Side-chain chemistry at a modelled antibody interface with a Pseudomonas DUF305 protein

A helical surface rich in lysine and arginine is awkward to bind: its long, flexible side chains are well solvated, and a partner must accommodate their charges while finding enough nonpolar surface to bury. Such a site on a DUF305 domain-containing protein from Pseudomonas sp. is the target here, and the binder is an antibody Fv. All structures and binding effects described are computed predictions, and none has been measured experimentally.

Target sequence: MTGHSMPAGGMNHGGDMKAMMKGMNDKMAGMTMTGNHDVDFAQMMRIHHQGAIDMAEMELKNGKDASMRKMAQEVIKAQKKEIATIDRFLAKNGVSTKGS

Starting Fv: VH: QVQLKESGPDLVQPSQTLSLTCTVSGFSVDYYNVHWVRQPPGKGLEWVGTLYVDDYIDYNSALKSRLSISRDTSKNQVFLKLSSLETEDTAMYYCTREDATTAYEIRLDYWGQGTSVTVSS VL: DIQMTQTTSSLSASLGDRVTFSCRASQDIKKRLNWYQQKPDGTVKLLIFYTSKLESGVPSRFSGSGSGTDYSLTIANLEQEDFATYFCQQYYNGLWTFGSGTKLEIK

Structure prediction before any mutation:
Amino acid sequence: MTGHSMPAGGMNHGGDMKAMMKGMNDKMAGMTMTGNHDVDFAQMMRIHHQGAIDMAEMELKNGKDASMRKMAQEVIKAQKKEIATIDRFLAKNGVSTKGS
Amino acid sequence: QVQLKESGPDLVQPSQTLSLTCTVSGFSVDYYNVHWVRQPPGKGLEWVGTLYVDDYIDYNSALKSRLSISRDTSKNQVFLKLSSLETEDTAMYYCTREDATTAYEIRLDYWGQGTSVTVSS
Amino acid sequence: DIQMTQTTSSLSASLGDRVTFSCRASQDIKKRLNWYQQKPDGTVKLLIFYTSKLESGVPSRFSGSGSGTDYSLTIANLEQEDFATYFCQQYYNGLWTFGSGTKLEIK
């Protein structure tokens, strides 16, 4: 496991991705379970999907490999479609998401 | 640069069908939900409907029986059709992009300039 | 449906003033409330999302607050460009409802 290394005056890509992953994991670990399995699944999957979108957007901002950039675009598209379904489910089921 | 632009007729007759186009640039309609919002003269904003990226559509219940929303992803366009027009459908019509970073932080972050539609015999 | 009430239709104020706009929901909307500015030419711009979060590029003299059914937008140190109409908007139940708007006029 490589530790964080900071060039003078800037951030590195490895540190930025690790910070994103930690933020996503902390959100998932801190989520309060409602006891409704479908709602708990939807809330967890939304956090996971947003983390995947954030990582893919970092690839599009900083990445140079055409195949990895294409994969990132497809990830964003697919994850956003699933988030749309998740959000409609959460809104319809009237569950107060206390995470706000 | 994110832009949305509404286009269509500025004058239509009652009982006809209104057809509006929202042409977007700087983002893909595959990635962002798009809303239609209207404003009758001298009145507030009224949500018309949402086209979701998975092609699901929510409609304002008052308009649903007359309303159709669709897209053409190859042209990066969203369409609004409102049938059986009444004079009360006279309004400025906007298309606008939805952005959401969490399930709680949802907003309409970019708006078109609007297009004015008058329904008059 | 959730109704959004902006009781005041217009406010008068002078440059440099501090003004507060009020918005009330017909039920608890759990802070799912945004604020928009509409200029006289019809141009609409997002200012505040999720009650109090400032949209990128919006001056810090704009702020939002509230919870439950009662929400506010505050503009400190009014500038010429701030004389416009302000709308609140909720999205709690998956349907979108705007308030009727409050017009800010120069005194």

Numbering runs sequentially along each chain, without an antibody scheme. Initially, heavy-chain D30 and Y31 in CDR-H1 sit against target K77, while heavy-chain Y52, V53, D54 and Y56 in CDR-H2 cover the target helix from K80 to R88. CDR-H3 reaches target R46 and T97. Each design is made from the best so far, called the incumbent.

The first design carries heavy-chain Y31M. The tyrosine lies against target K77 and K80 and hydrogen-bonds to the backbone of target Q73. Predicted binding is about the same, and the starting Fv remains the incumbent. Methionine covers both lysines, adds target I76 and keeps a backbone hydrogen bond to target K80, which suggests that nonpolar bulk does much of the work here.

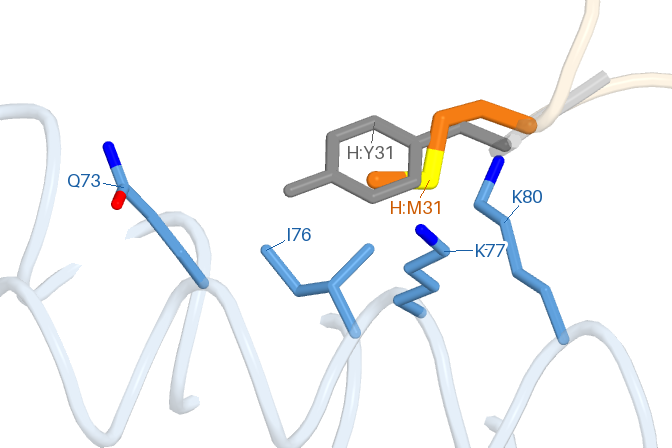
Heavy-chain Y31M, with the old side chain in gray, the new one in orange and target Q73, I76, K77 and K80 in blue. Only one of the repeated predictions is pictured each time, with dashes for its possible hydrogen bonds; the text goes by what most predictions agree on, which may be fewer bonds.

Heavy-chain A103Y replaces a CDR-H3 alanine that only grazes target R46 and D87. The modelled interface improves, and this design becomes the incumbent. Tyrosine rests on target D87 and L90 and hydrogen-bonds to the backbone of target V95. The added coverage probably outweighs a lost backbone hydrogen bond from heavy-chain T102 to target R46.

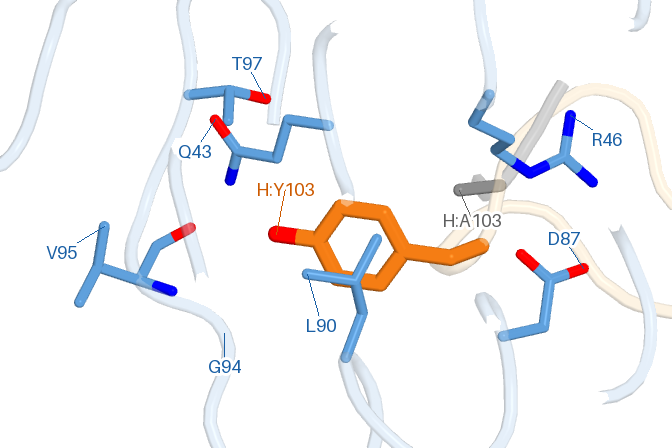
Heavy-chain A103Y beside target R46, D87, L90 and V95.

Next door, heavy-chain Y104P removes a tyrosine that hydrogen-bonds to target T97. The design ranks about level with the incumbent and is not adopted. Proline makes no lasting contact, but heavy-chain A100 and Y103 both engage target R46, perhaps compensating.

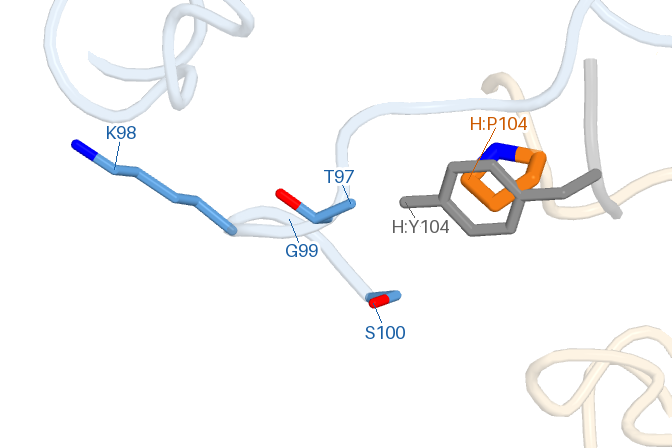
Heavy-chain Y104P beside target T97 through S100.

Light-chain Y50R alters a CDR-L2 tyrosine that rests on target S100, the last residue of the sequence. The result is a poorer predicted binder, so tyrosine stays. Arginine hardly reaches that serine, and heavy-chain Y103 loses its hydrogen bond to target V95. Either loss may contribute, as may the added positive charge near a basic site.

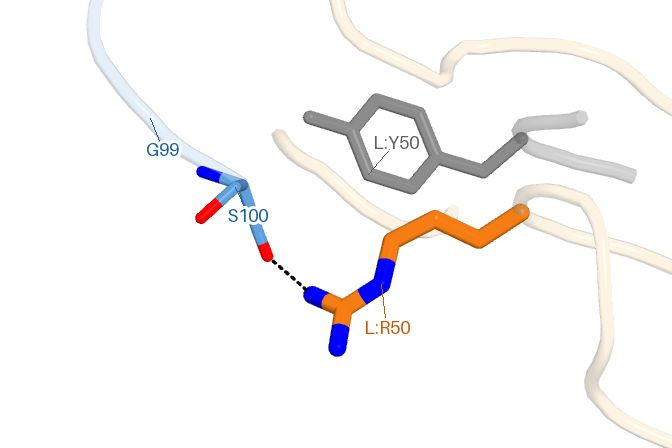
Light-chain Y50R near target G99 and S100.

Heavy-chain Y52D puts a carboxylate in place of a ring lying against target A84 and R88. Predicted binding is far weaker, and the substitution is dropped. The complex cannot be modelled reliably, so no new contacts can be assigned. A nearby arginine might seem to invite an acid, but a short aspartate probably cannot replace the broad face of a ring.

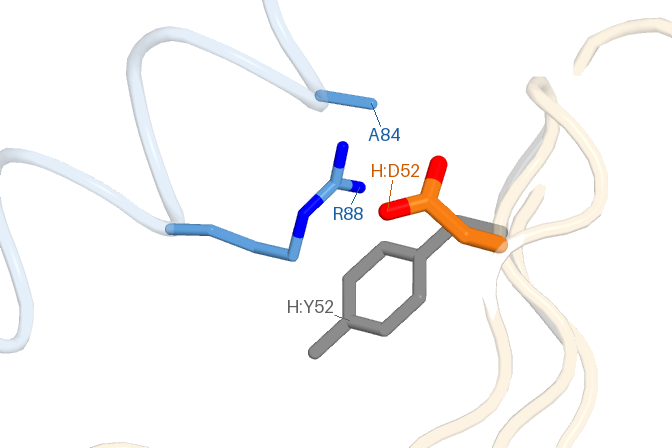
Heavy-chain Y52D, superimposed on the earlier design's pose, with target A84 and R88.

The next design combines heavy-chain T102W + light-chain Y92V. The threonine just brushes target R46, and the CDR-L3 tyrosine has no persistent partner on the target. The pair is computed to be favorable, and both substitutions enter the incumbent. Tryptophan spreads over target M31, Q43, R46 and I47, while valine stays out of contact. Heavy-chain Y103 gains target A91, although heavy-chain T101 loses a backbone hydrogen bond to target R46. Burial of the indole is a plausible explanation, but the two substitutions are not tested separately.

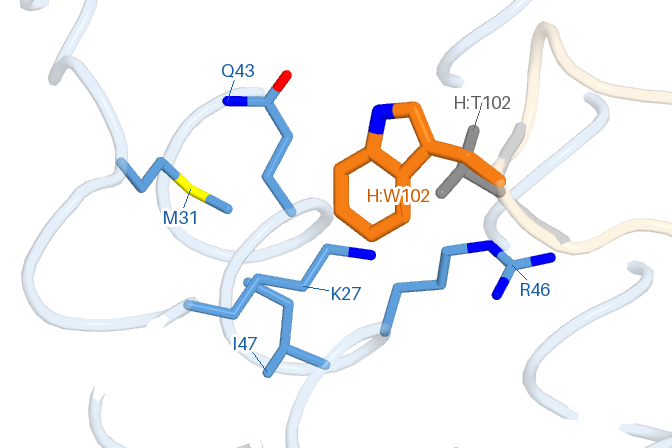
Heavy-chain T102W among target K27, M31, Q43, R46 and I47.

Heavy-chain Y31W + light-chain Y50G changes two tyrosines. The first contacts target I76, K77 and K80, with hydrogen bonds to Q73 and K80; the second skims target S100. This design ranks lower and is set aside. Tryptophan keeps the packing but neither hydrogen bond, and glycine has no stable contact. The penalty could come from either chain.

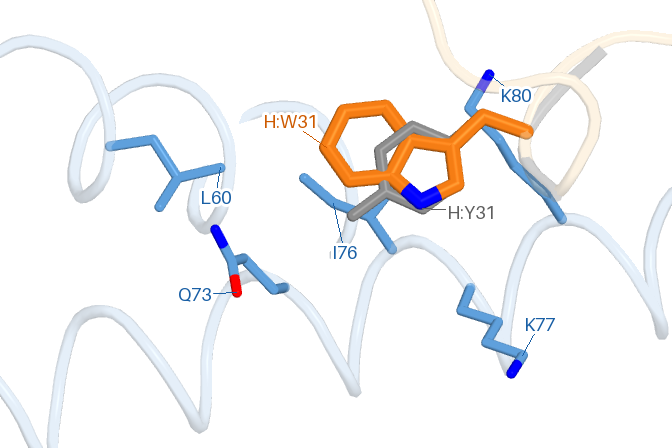
Heavy-chain Y31W with target Q73, I76, K77 and K80.

Heavy-chain Y103K exchanges the ring that now covers target D87, L90, A91 and G94 for a flexible cation. The modelled interface deteriorates sharply, and tyrosine is retained. Lysine does not pair with target D87, but hydrogen-bonds to target Q43 and lies along R46. Heavy-chain Y31, V53 and W102 also lose contacts. Vacating the patch around target L90 probably costs more than the new hydrogen bond returns.

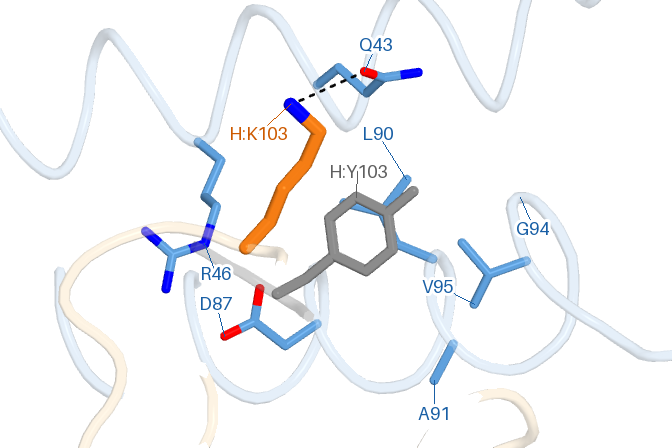
Heavy-chain Y103K with target Q43, R46, D87, L90 and A91.

In heavy-chain Y52R, the residue replaced is the tyrosine resting on target R88. This is a much poorer predicted binder, and the incumbent stands. The new arginine still touches target R88 but brings two positive charges together. Repulsion is likely, although the earlier aspartate result suggests that losing the ring is costly whatever the charge.

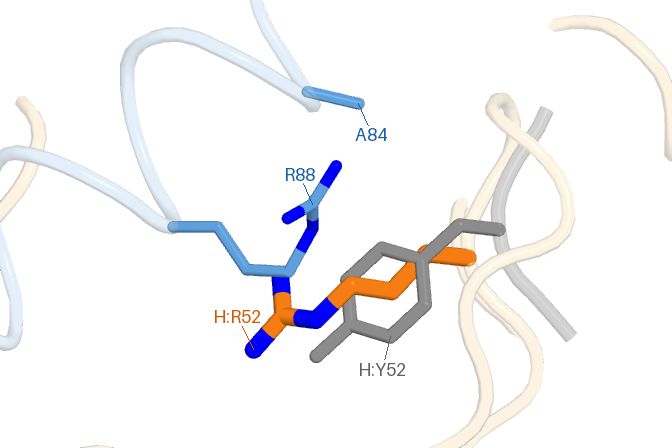
Heavy-chain Y52R beside target A84 and R88.

Heavy-chain D30R reverses the charge of an aspartate that lies against target K77 and forms a salt bridge with it. Predicted binding is weaker, so aspartate is kept. Arginine sits close to the same lysine, presumably turning an attraction into a repulsion.

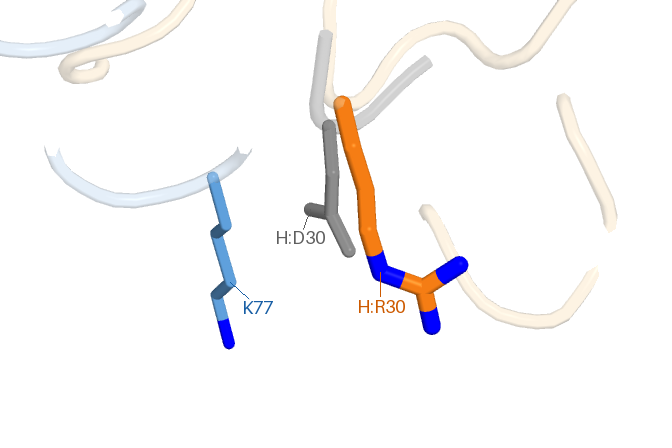
Heavy-chain D30R beside target K77.

Heavy-chain Y56T shrinks the other tyrosine in contact with target R88. The design ranks far lower and is discarded. Threonine still touches that arginine, and heavy-chain Y103 loses target A91, but these contacts hardly explain so large a drop. An aromatic face may offer the guanidinium group a cation–π interaction that threonine cannot.

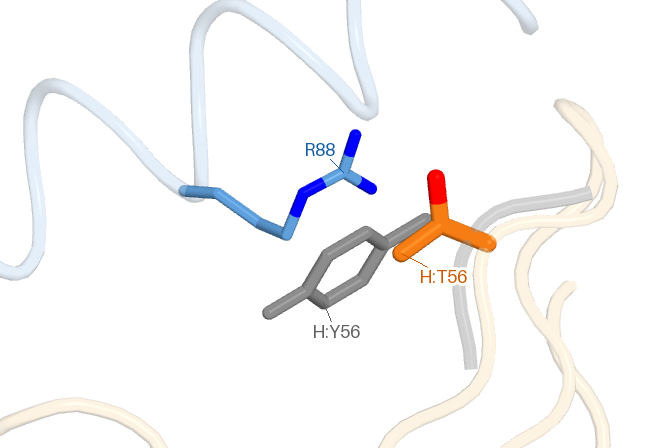
Heavy-chain Y56T beside target R88.

Heavy-chain Y31G + Y52Q removes one ring from target Q73, I76, K77 and K80 and another from target R88. The combination is computed to be unfavorable and is not carried forward. Glycine keeps only the backbone hydrogen bond to target K80, and heavy-chain D30 loses its packing against target K77. Glutamine both touches and hydrogen-bonds to target R88, apparently too little to offset the combined loss of aromatic surface.

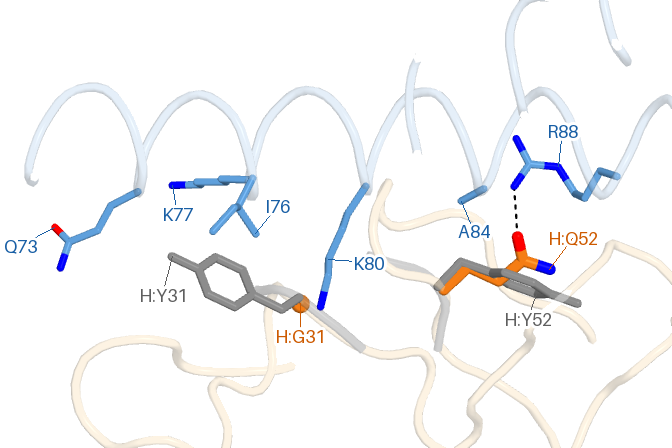
Heavy-chain Y31G + Y52Q along target Q73, I76, K77, K80, A84 and R88.

Heavy-chain Y52I + A100D replaces the same tyrosine on target R88, together with a CDR-H3 alanine in marginal contact with target R46 and D87. Predicted binding is much weaker, leaving the incumbent in place. No trustworthy bound arrangement emerges. Loss of the ring, an acid placed near target D87, or both could be responsible.

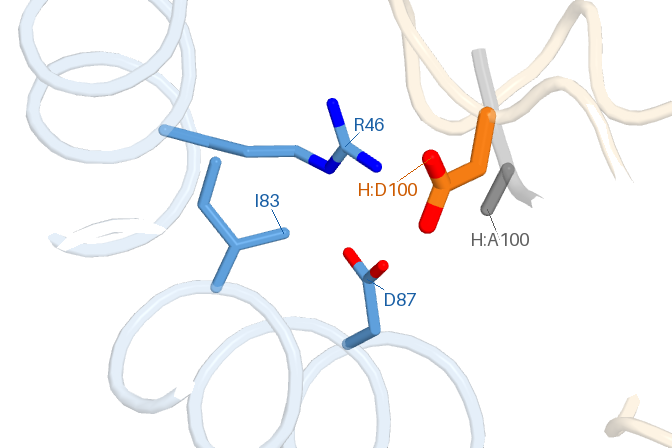
Heavy-chain A100D with target R46, I83 and D87.

Heavy-chain W102T + light-chain R32Y restores threonine where tryptophan covers target M31, Q43, R46 and I47, and changes a CDR-L1 arginine that lightly touches target A91 and S96. The modelled interface deteriorates, and neither substitution is kept. Threonine only grazes target R46, and the new tyrosine only grazes target T97. This fits a useful role for the indole, though again a light-chain change accompanies it.

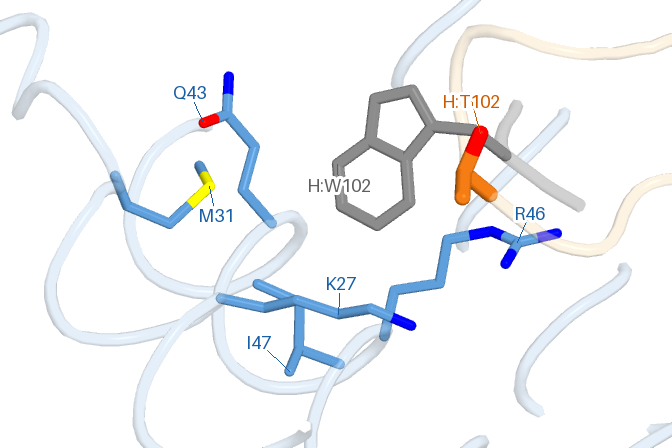
Heavy-chain W102T among target K27, M31, Q43, R46 and I47.

Heavy-chain T101Y enlarges a CDR-H3 residue that scarcely reaches target K27 and R46. The design is a better predicted binder and becomes the incumbent. Tyrosine lies against target M24, Q50 and D54 and hydrogen-bonds to that aspartate, while its backbone bonds to target R46. Nearby, heavy-chain W102 trades target R46 for Q50, and heavy-chain Y104 gains a hydrogen bond to target K27. Tyrosine probably suits the position because its ring covers nonpolar surface while carrying a hydroxyl out to a carboxylate.

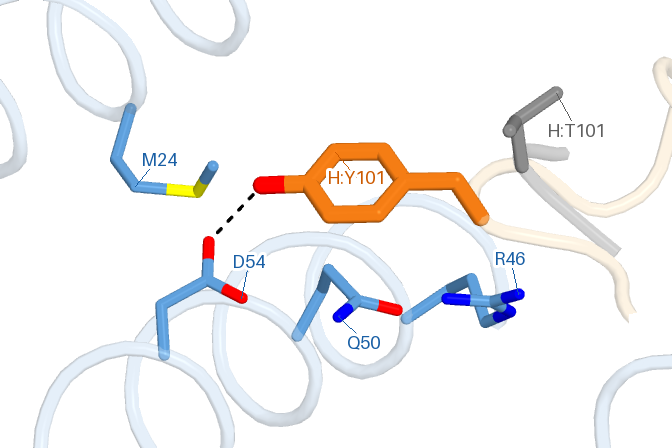
Heavy-chain T101Y with target M24, R46, Q50 and D54.

Heavy-chain Y104S + light-chain V92F changes the tyrosine now bonded to target K27 and a valine with no regular contact. Predicted binding is essentially unchanged, and the incumbent is retained. Serine just brushes target T97, whereas phenylalanine and light-chain K30 and R32 all settle against target S96. These gains may balance the lost hydrogen bond, or neither may matter much.

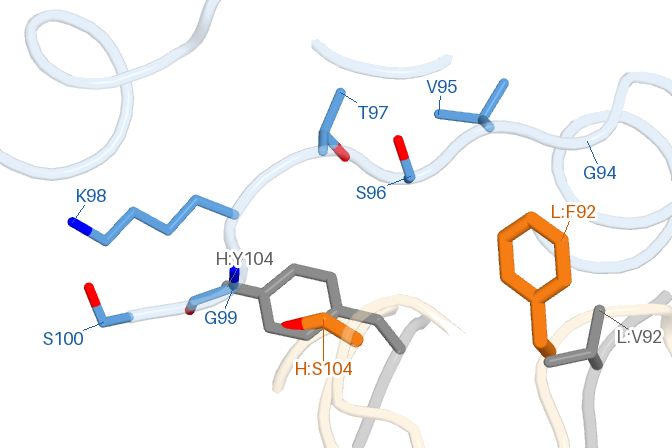
Heavy-chain Y104S + light-chain V92F along target G94 through S100.

Light-chain Y50H + V92F alters two residues that lack consistent target contacts in the incumbent. The pair is computed to be roughly neutral and is not adopted. Histidine makes only glancing contact with target S100, as does phenylalanine with target G94, probably burying too little to matter.

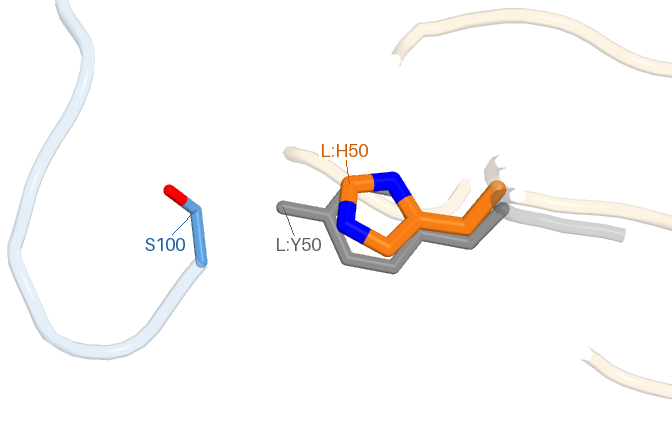
Light-chain Y50H near target S100.

The best design overall carries heavy-chain T101Y + T102W + A103Y and light-chain Y92V. It ranks far higher than the starting Fv, and its interface is predicted with moderate confidence.

Final Fv: VH: QVQLKESGPDLVQPSQTLSLTCTVSGFSVDYYNVHWVRQPPGKGLEWVGTLYVDDYIDYNSALKSRLSISRDTSKNQVFLKLSSLETEDTAMYYCTREDAYWYYEIRLDYWGQGTSVTVSS VL: DIQMTQTTSSLSASLGDRVTFSCRASQDIKKRLNWYQQKPDGTVKLLIFYTSKLESGVPSRFSGSGSGTDYSLTIANLEQEDFATYFCQQYVNGLWTFGSGTKLEIK

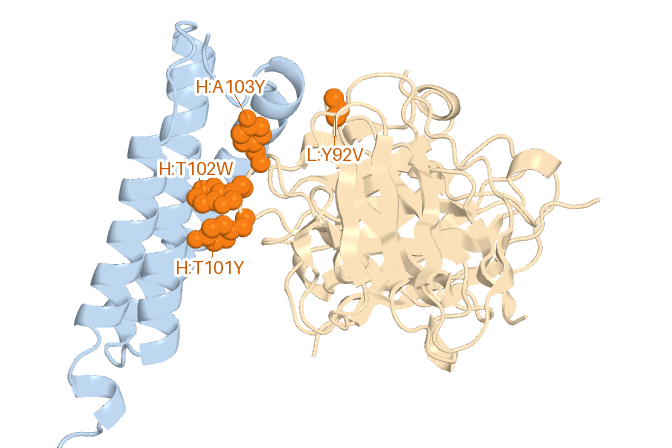
The whole final complex, with the target in pale blue, the binder in pale orange and side chains that differ from the start as orange spheres.

The predictions favor a binder that preserves acids and aromatic rings along the basic helix. Heavy-chain D30 pairs with target K77, and heavy-chain Y52 and Y56 lie against target R88, which also forms a salt bridge with the untested heavy-chain D54. Heavy-chain position 31 accepts tyrosine or methionine, while designs containing glycine or tryptophan there rank lower, each alongside another substitution.

The predicted gains accompany large aromatic side chains in CDR-H3. In the final model, heavy-chain Y101 reaches target M24, Q50 and D54, and heavy-chain Y103 covers target D87 and L90 and hydrogen-bonds to target Q43; each is supported by a single substitution. Heavy-chain W102, now against target M24, K27, I47 and Q50, is supported only by paired changes. Heavy-chain position 104 and light-chain position 92 appear tolerant. The predictions argue against positive charge at heavy-chain positions 30, 52 and 103 or light-chain position 50, and against giving up either ring on target R88, even where the replacement at heavy-chain position 52 offers a complementary charge.